# Editing an antibody Fv against a bacterial DUF2283 protein

The target was a bacterial DUF2283 domain-containing protein.

Target (residues unprefixed): MAMQLNKQMIQACLGLSSELTKLPITHVRADYDKEADVLYLSFRKPQNATKTIESDDDILIRTDGDEIVGLTVLNAGSR

Starting Fv (heavy chain H:, light chain L:, each numbered sequentially): VH: QVQLVQSGAEVKKPGASVKVSCKASGYTSTIPESHWVRQAPGQGLEWMGRIIPIDNLTKYAPRLQDRVTMTRDTSTSTVYMELSSLRSEDTAVYYCASKIGVVFYWGQGTTVTVSS VL: DVVMTQSPLSLPVTLGQPASISCKSSQSYVRSNGNTDFNWFQQRPGQSPRRLIYQVSNLAPGVPDRFSGSGSGTDFTLKISRVEAEDVGVYYCLQAIHNLNLFGQGTRLEIK

Predicted starting complex, target first:
Amino acid sequence: MAMQLNKQMIQACLGLSSELTKLPITHVRADYDKEADVLYLSFRKPQNATKTIESDDDILIRTDGDEIVGLTVLNAGSR
Amino acid sequence: QVQLVQSGAEVKKPGASVKVSCKASGYTSTIPESHWVRQAPGQGLEWMGRIIPIDNLTKYAPRLQDRVTMTRDTSTSTVYMELSSLRSEDTAVYYCASKIGVVFYWGQGTTVTVSS
Amino acid sequence: DVVMTQSPLSLPVTLGQPASISCKSSQSYVRSNGNTDFNWFQQRPGQSPRRLIYQVSNLAPGVPDRFSGSGSGTDFTLKISRVEAEDVGVYYCLQAIHNLNLFGQGTRLEIK
Repeated sequence: MAMQLNKQMIQACLGLSSELTKLPITHVRADYDKEADVLYLSFRKPQNATKTIESDDDILIRTDGDEIVGLTVLNAGSR
Repeated sequence: QVQLVQSGAEVKKPGASVKVSCKASGYTSTIPESHWVRQAPGQGLEWMGRIIPIDNLTKYAPRLQDRVTMTRDTSTSTVYMELSSLRSEDTAVYYCASKIGVVFYWGQGTTVTVSS
Repeated sequence: DVVMTQSPLSLPVTLGQPASISCKSSQSYVRSNGNTDFNWFQQRPGQSPRRLIYQVSNLAPGVPDRFSGSGSGTDFTLKISRVEAEDVGVYYCLQAIHNLNLFGQGTRLEIK
């Protein structure tokens, strides 16, 4: 079935664009594993993370030195 | 359907090491989180540790941290648990368990017997 | 040094009767996002465990609604409203505290 133009999806993407342009980054890749409910974010290409910090709020913070280069968001759809 | 298949039963002498494998199938992404849990005969469950395969990020139970190592091979969707300096009280069924969303999938268990 | 203590350790029950299992932790722990990662597992004879309850009170997929979980702080409870023959087994609580997972010692449920 061809998707009808979904104004709610367009509106959500515009909201996402507004937030992304506020961040000090020029690259974003998002991969969502729906079965696991895990969102993988990357802010640099190539990402080249050298360390992962496990937070207390279901987030893994991927770093290279002092730079955050990615996030793994666990339980992403239920936050 | 996600399945976890573990390596076969092992008999070891005290002081040896054992390495148990756990291969995932039926899941096309990298398993986000894998645990190892053991159960001595007639006893309860004991959590041994957890690995996050993408990051090779491990956390071990403090009682075991000097003897346990967890590793993975992401190309074969396999995680491993190695326990060194075996003693008779390490005789147990060893389970892998992978958390995918709200579901825990469990392997069939691997019996490790440590006897002289 | 965190310990999870279950009671009772052995629970004989008549079919159709309710059952209640308590689990107490020696330390209260809530994640910074407000969640308590507290779980109940069932292990039927000769089988691998399965999760019944996650995050204190949520039923895992495929678990009958005669099971329920409740609690907060250090005190948690699993209830079975009407015990069925298939409920025979050992029940374990598990809580994640600072990314360490801690099992209770188990409660063996038997039919009288």

All structures, and all verdicts on whether an edit changed binding, were computed rather than measured.

## Step 1: L:S32T

The L:S32T variant was predicted to bind about as well as the starting Fv, which remained the working design. Serine had rested against D56 and hydrogen-bonded to it through its backbone, whereas threonine only grazed D56 and D57. L:N33 also lost its hydrogen bond to D58, but new heavy-chain contacts with D33 and A36 may have compensated.

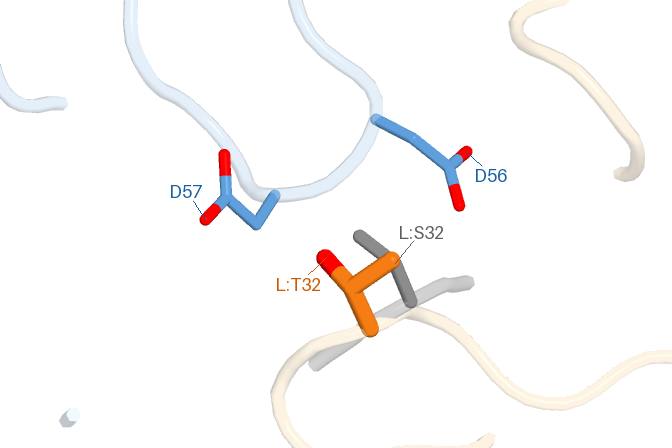
L:S32T beside D56 and D57, with the old side chain gray, the new one orange and target residues blue. Here and below, any dashes link polar atoms that lie close in one sampled model; a bond that most other predictions lack is treated as absent in the text.

## Step 2: L:R31H

The binder was modified through L:R31H, and its predicted affinity fell. This CDR-L1 arginine had leaned on D56 and formed a salt bridge with D58. The variant could not be placed reliably, but a shorter, mostly neutral histidine would probably pair less well with those aspartates.

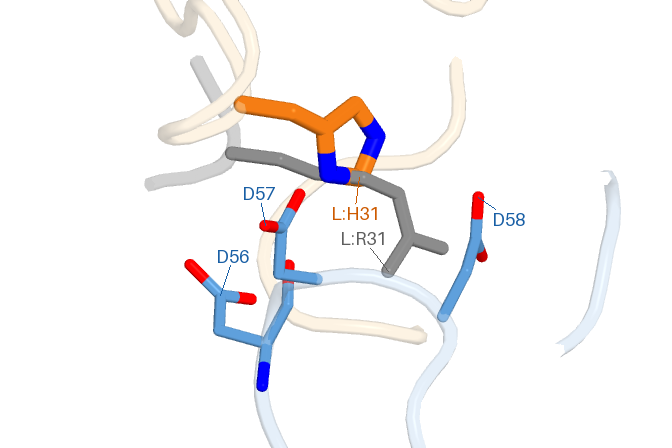
L:R31H with D56, D57 and D58.

## Step 3: L:R31N + L:N99G

Applying L:R31N + L:N99G yielded a looser binder in the predictions. Asparagine lost the D58 salt bridge and only brushed D56, while glycine in CDR-L3 gave up the contact with E54. L:S32 and L:N33 lost hydrogen bonds too. Either edit could have been responsible.

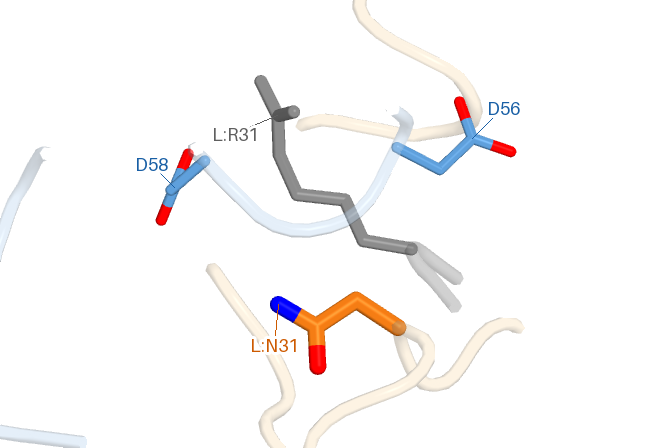
L:R31N near D56 and D58.

## Step 4: H:P32F + H:I100W

The H:P32F + H:I100W variant was expected to bind less tightly than the working design. The CDR-H1 proline had skimmed A36, V38 and Y40, and the CDR-H3 isoleucine had sat against E35 and A36. Two aromatic side chains may have crowded this patch, though no dependable pose was available to check.

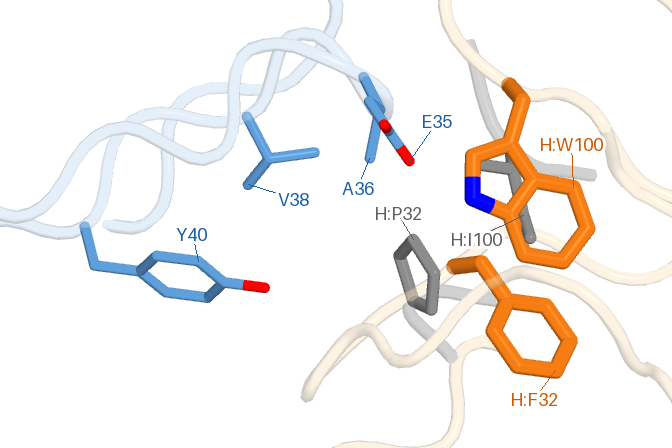
H:P32F + H:I100W around E35, A36, V38 and Y40.

## Step 5: H:S29P + L:R31S

With H:S29P + L:R31S, computed affinity dropped. Proline made closer contact with D33 than the CDR-H1 serine had. In the light chain, however, serine scarcely reached D56 and could not replace the salt bridge to D58, which seemed the likelier cost.

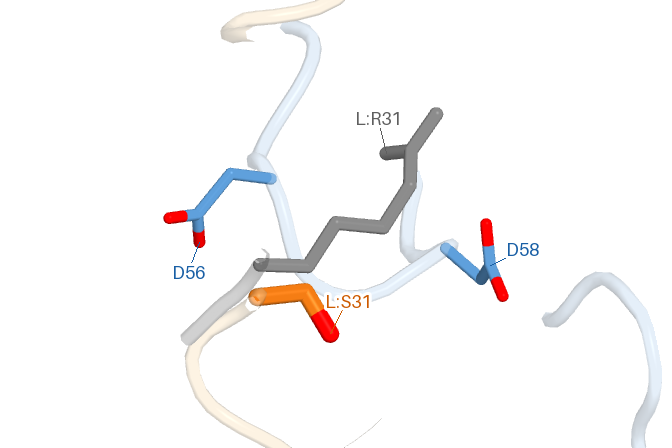
L:R31S beside D56 and D58.

## Step 6: H:I54E + H:G101N

Introducing H:I54E + H:G101N gave a weaker predicted binder. In CDR-H2, glutamate abandoned the isoleucine's hydrophobic contact with Y40. In CDR-H3, asparagine kept the backbone hydrogen bond to A36 and added contact with D37. H:E33 also ended up near the like-charged D58, leaving several possible causes.

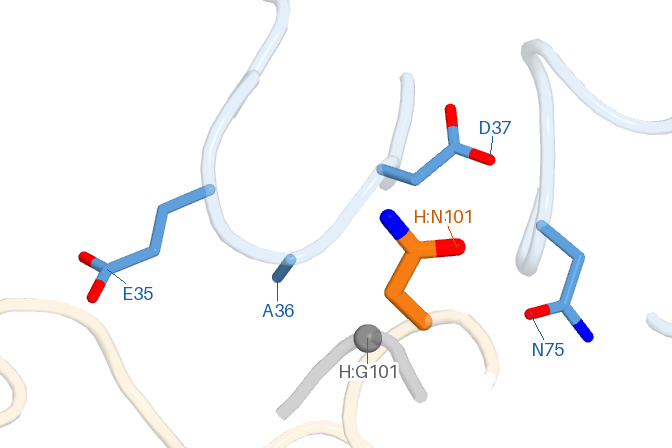
H:G101N among E35, A36, D37 and N75.

## Step 7: H:R50N + H:I52L

The H:R50N + H:I52L variant was predicted to bind far less tightly. These CDR-H2 positions had supplied a salt bridge to E54 and hydrophobic packing against the target's L60. Asparagine removed the charge and leucine changed the shape, but without a trustworthy pose or single edits, their effects could not be separated.

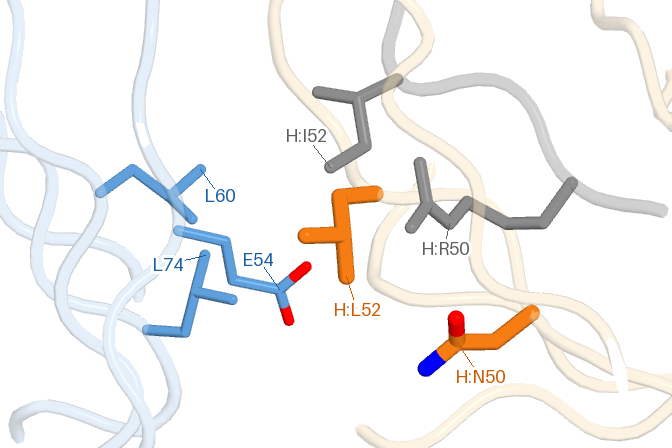
H:R50N + H:I52L with the target's E54, L60 and L74.

## Step 8: L:R31G

The binder received L:R31G, and its modelled affinity fell. Glycine made no lasting contact where arginine had engaged D56 and D58. L:S32 traded its bond to D56 for one to D57, and L:N33 let go of D58. This lone edit suggested that the arginine side chain anchored the loop to the acidic stretch.

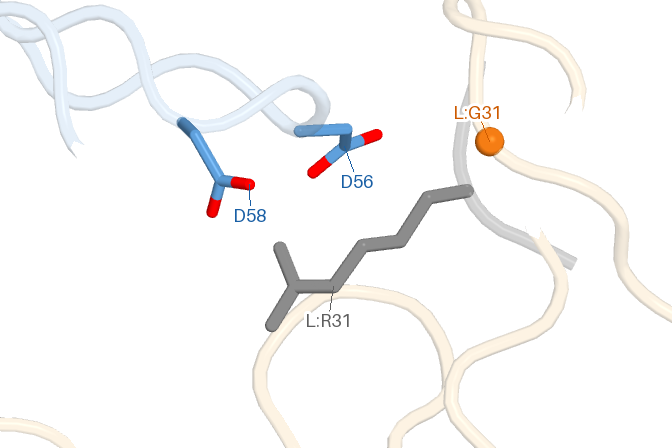
L:R31G near D56 and D58.

## Step 9: H:P32W

H:P32W, applied to the working design, yielded a looser predicted binder. Tryptophan packed against V38, Y40, T72 and L74 on the target, far more than proline had managed. But the pose shifted, H:Y27 lost its hydrogen bond to D33, and H:I100 came away from E35 and A36. The local gain apparently cost more elsewhere.

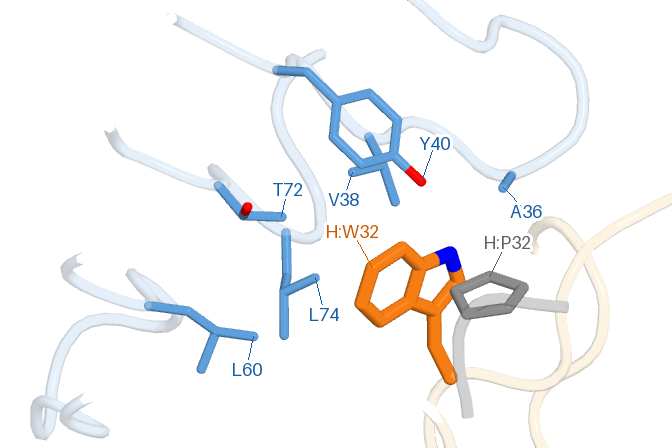
H:P32W with the target's A36, V38, Y40, L60, T72 and L74.

## Step 10: H:S29T + L:R31S

The H:S29T + L:R31S variant was expected to bind more weakly. Threonine turned a faint contact with D33 into a hydrogen bond, and the new light-chain serine settled against D57. Those additions seemingly could not repay the loss of two links to D58, the arginine's salt bridge and L:N33's hydrogen bond.

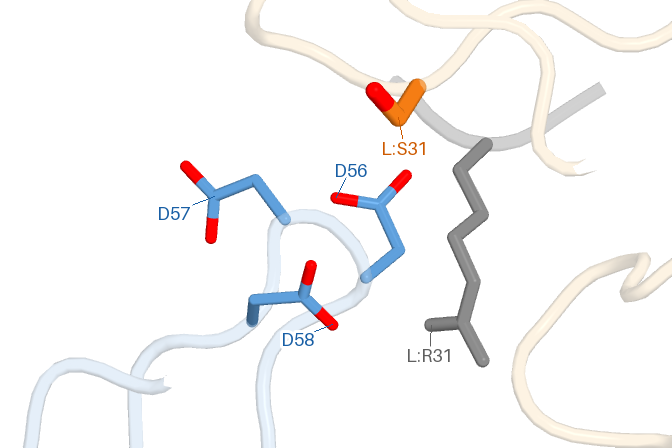
L:R31S alongside D56, D57 and D58.

## Step 11: H:S29D + L:R31W

After H:S29D + L:R31W, predicted affinity fell sharply. No reliable pose emerged, so any explanation was tentative. Aspartate may have repelled D33, which serine had lightly touched, while tryptophan put uncharged bulk where arginine had paired with D58.

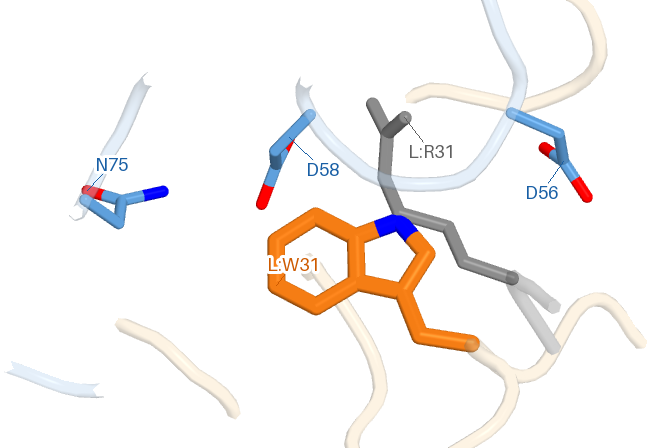
L:R31W laid onto the earlier design's pose, with D56, D58 and N75.

## Step 12: H:G101K

Making the H:G101K edit yielded a tighter predicted binder, which became the working design. Glycine's backbone hydrogen bond to A36 gave way to a lysine that bonded to the K34 backbone and lay against D37. Its positive charge plausibly suited the acidic surroundings.

The neighbors rearranged as well. H:T28 gained hydrogen bonds to E35, H:Y27 exchanged its D33 bond for contact with A36, and H:I100 released E35 and A36. The benefit may have come partly from this wider change.

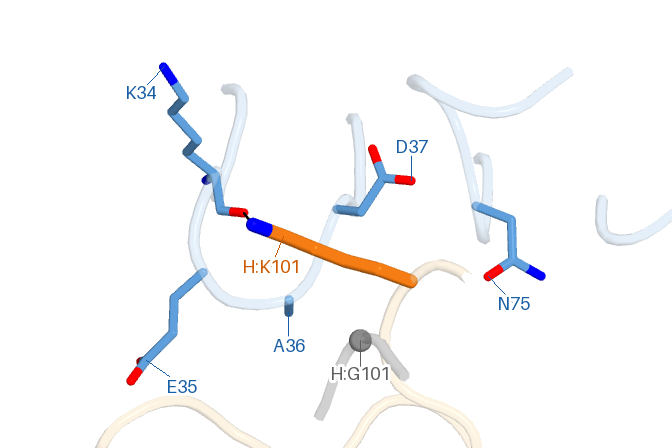
H:G101K among K34, E35, A36, D37 and N75.

## Step 13: H:K99N

The H:K99N variant was predicted to bind about as well as the new working design, and was not kept. Both lysine and asparagine merely grazed N75, suggesting that this CDR-H3 charge contributed little.

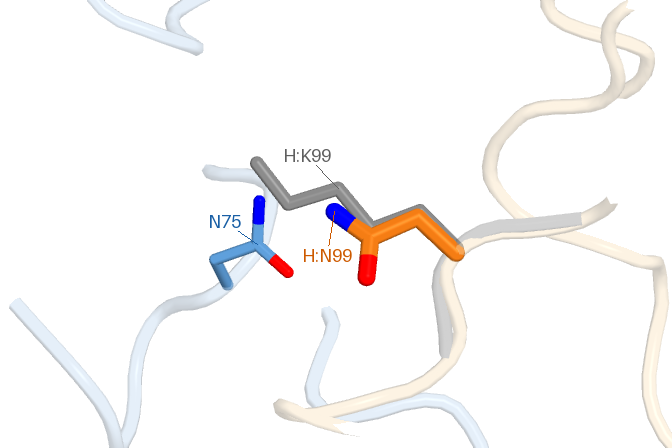
H:K99N beside N75.

## Step 14: L:N33D + L:N99L

The binder was modified through L:N33D + L:N99L, and its computed affinity rose, so both edits were carried forward. In CDR-L3, asparagine had only skimmed E54, S55 and D56, whereas leucine nestled against E54 and D56, perhaps covering their side-chain carbons.

The new aspartate retained contact with D57 despite sharing its charge, and L:R31 now reached D57 too. Leucine made the more visible change, but neither edit was tested alone.

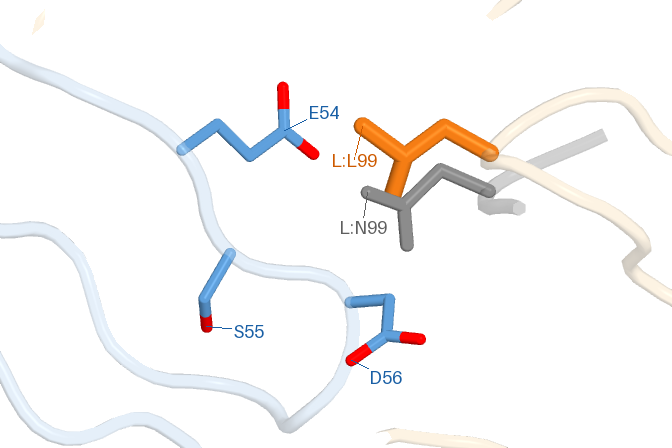
L:N99L with E54, S55 and D56.

## Step 15: H:T28S + L:S32L

Applying H:T28S + L:S32L produced a far looser predicted binder. The heavy-chain serine preserved threonine's hydrogen bonds to E35. The light-chain leucine, however, dropped serine's bonds to D56 and engaged D57, while L:R31 lost hold of D56 and L:D33 of D57. That pointed to a disturbed CDR-L1, without isolating the cause.

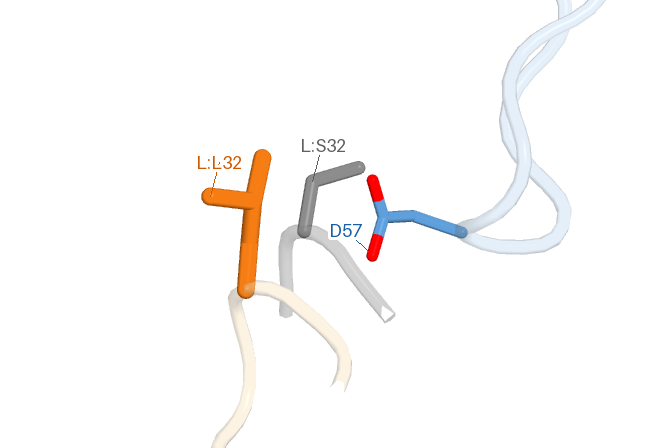
L:S32L near D57, with the old binder laid onto the new pose.

## Step 16: H:P32L

The H:P32L variant was expected to bind less tightly than the working design. Proline by now rested on A36, but leucine found no stable partner, and H:S29 lost its contacts with E35. As with the aromatic replacements, a larger residue may have unsettled a loop that compact, rigid proline suited.

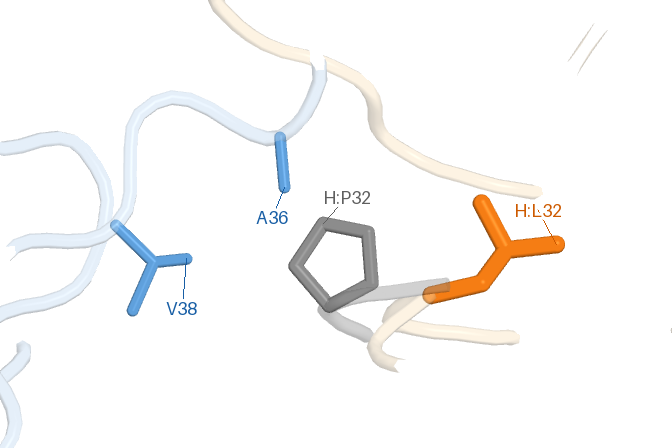
H:P32L beside A36 and V38.

## What this target wants

The best design came from step 14 and carried H:G101K + L:N33D + L:N99L. It was predicted to bind far better than the start, with moderate confidence in its modelled interface.

Final sequence: VH: QVQLVQSGAEVKKPGASVKVSCKASGYTSTIPESHWVRQAPGQGLEWMGRIIPIDNLTKYAPRLQDRVTMTRDTSTSTVYMELSSLRSEDTAVYYCASKIKVVFYWGQGTTVTVSS VL: DVVMTQSPLSLPVTLGQPASISCKSSQSYVRSDGNTDFNWFQQRPGQSPRRLIYQVSNLAPGVPDRFSGSGSGTDFTLKISRVEAEDVGVYYCLQAIHLLNLFGQGTRLEIK

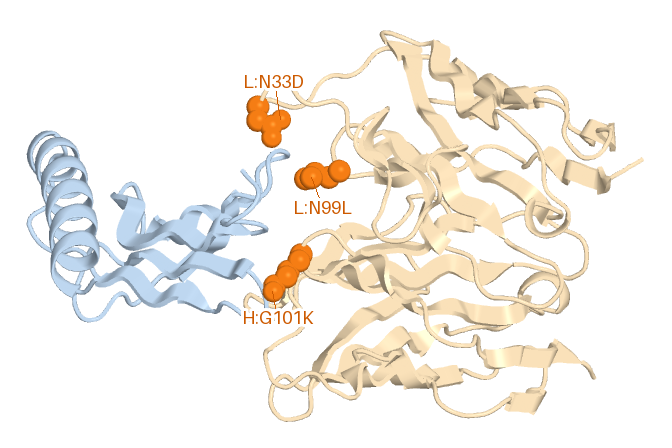
The final complex, with the target pale blue, the binder pale orange and the changed side chains as orange spheres.

The predictions favored well-placed positive charges against this acidic surface: arginine at L:31 facing D58, lysine at H:101 beside E35 and D37, and probably arginine at H:50 facing E54. Every variant lacking L:R31 had weaker predicted binding, whereas the peripheral charge at H:99 appeared dispensable.

Around those charges, the favored design used small polar residues for hydrogen bonds, with H:T28 and H:S29 on E35 and L:S32 on D56. It kept H:I52 and H:I54 against the target's L60 and Y40, paired H:D55 with R62, and combined leucine at L:99 with aspartate at L:33.

The predictions argued against replacing H:P32 with larger residues and, from paired edits only, against leucine at L:32 or acids at H:29 and H:54. Extra packing at one position was no guarantee of a predicted gain when neighboring contacts came undone.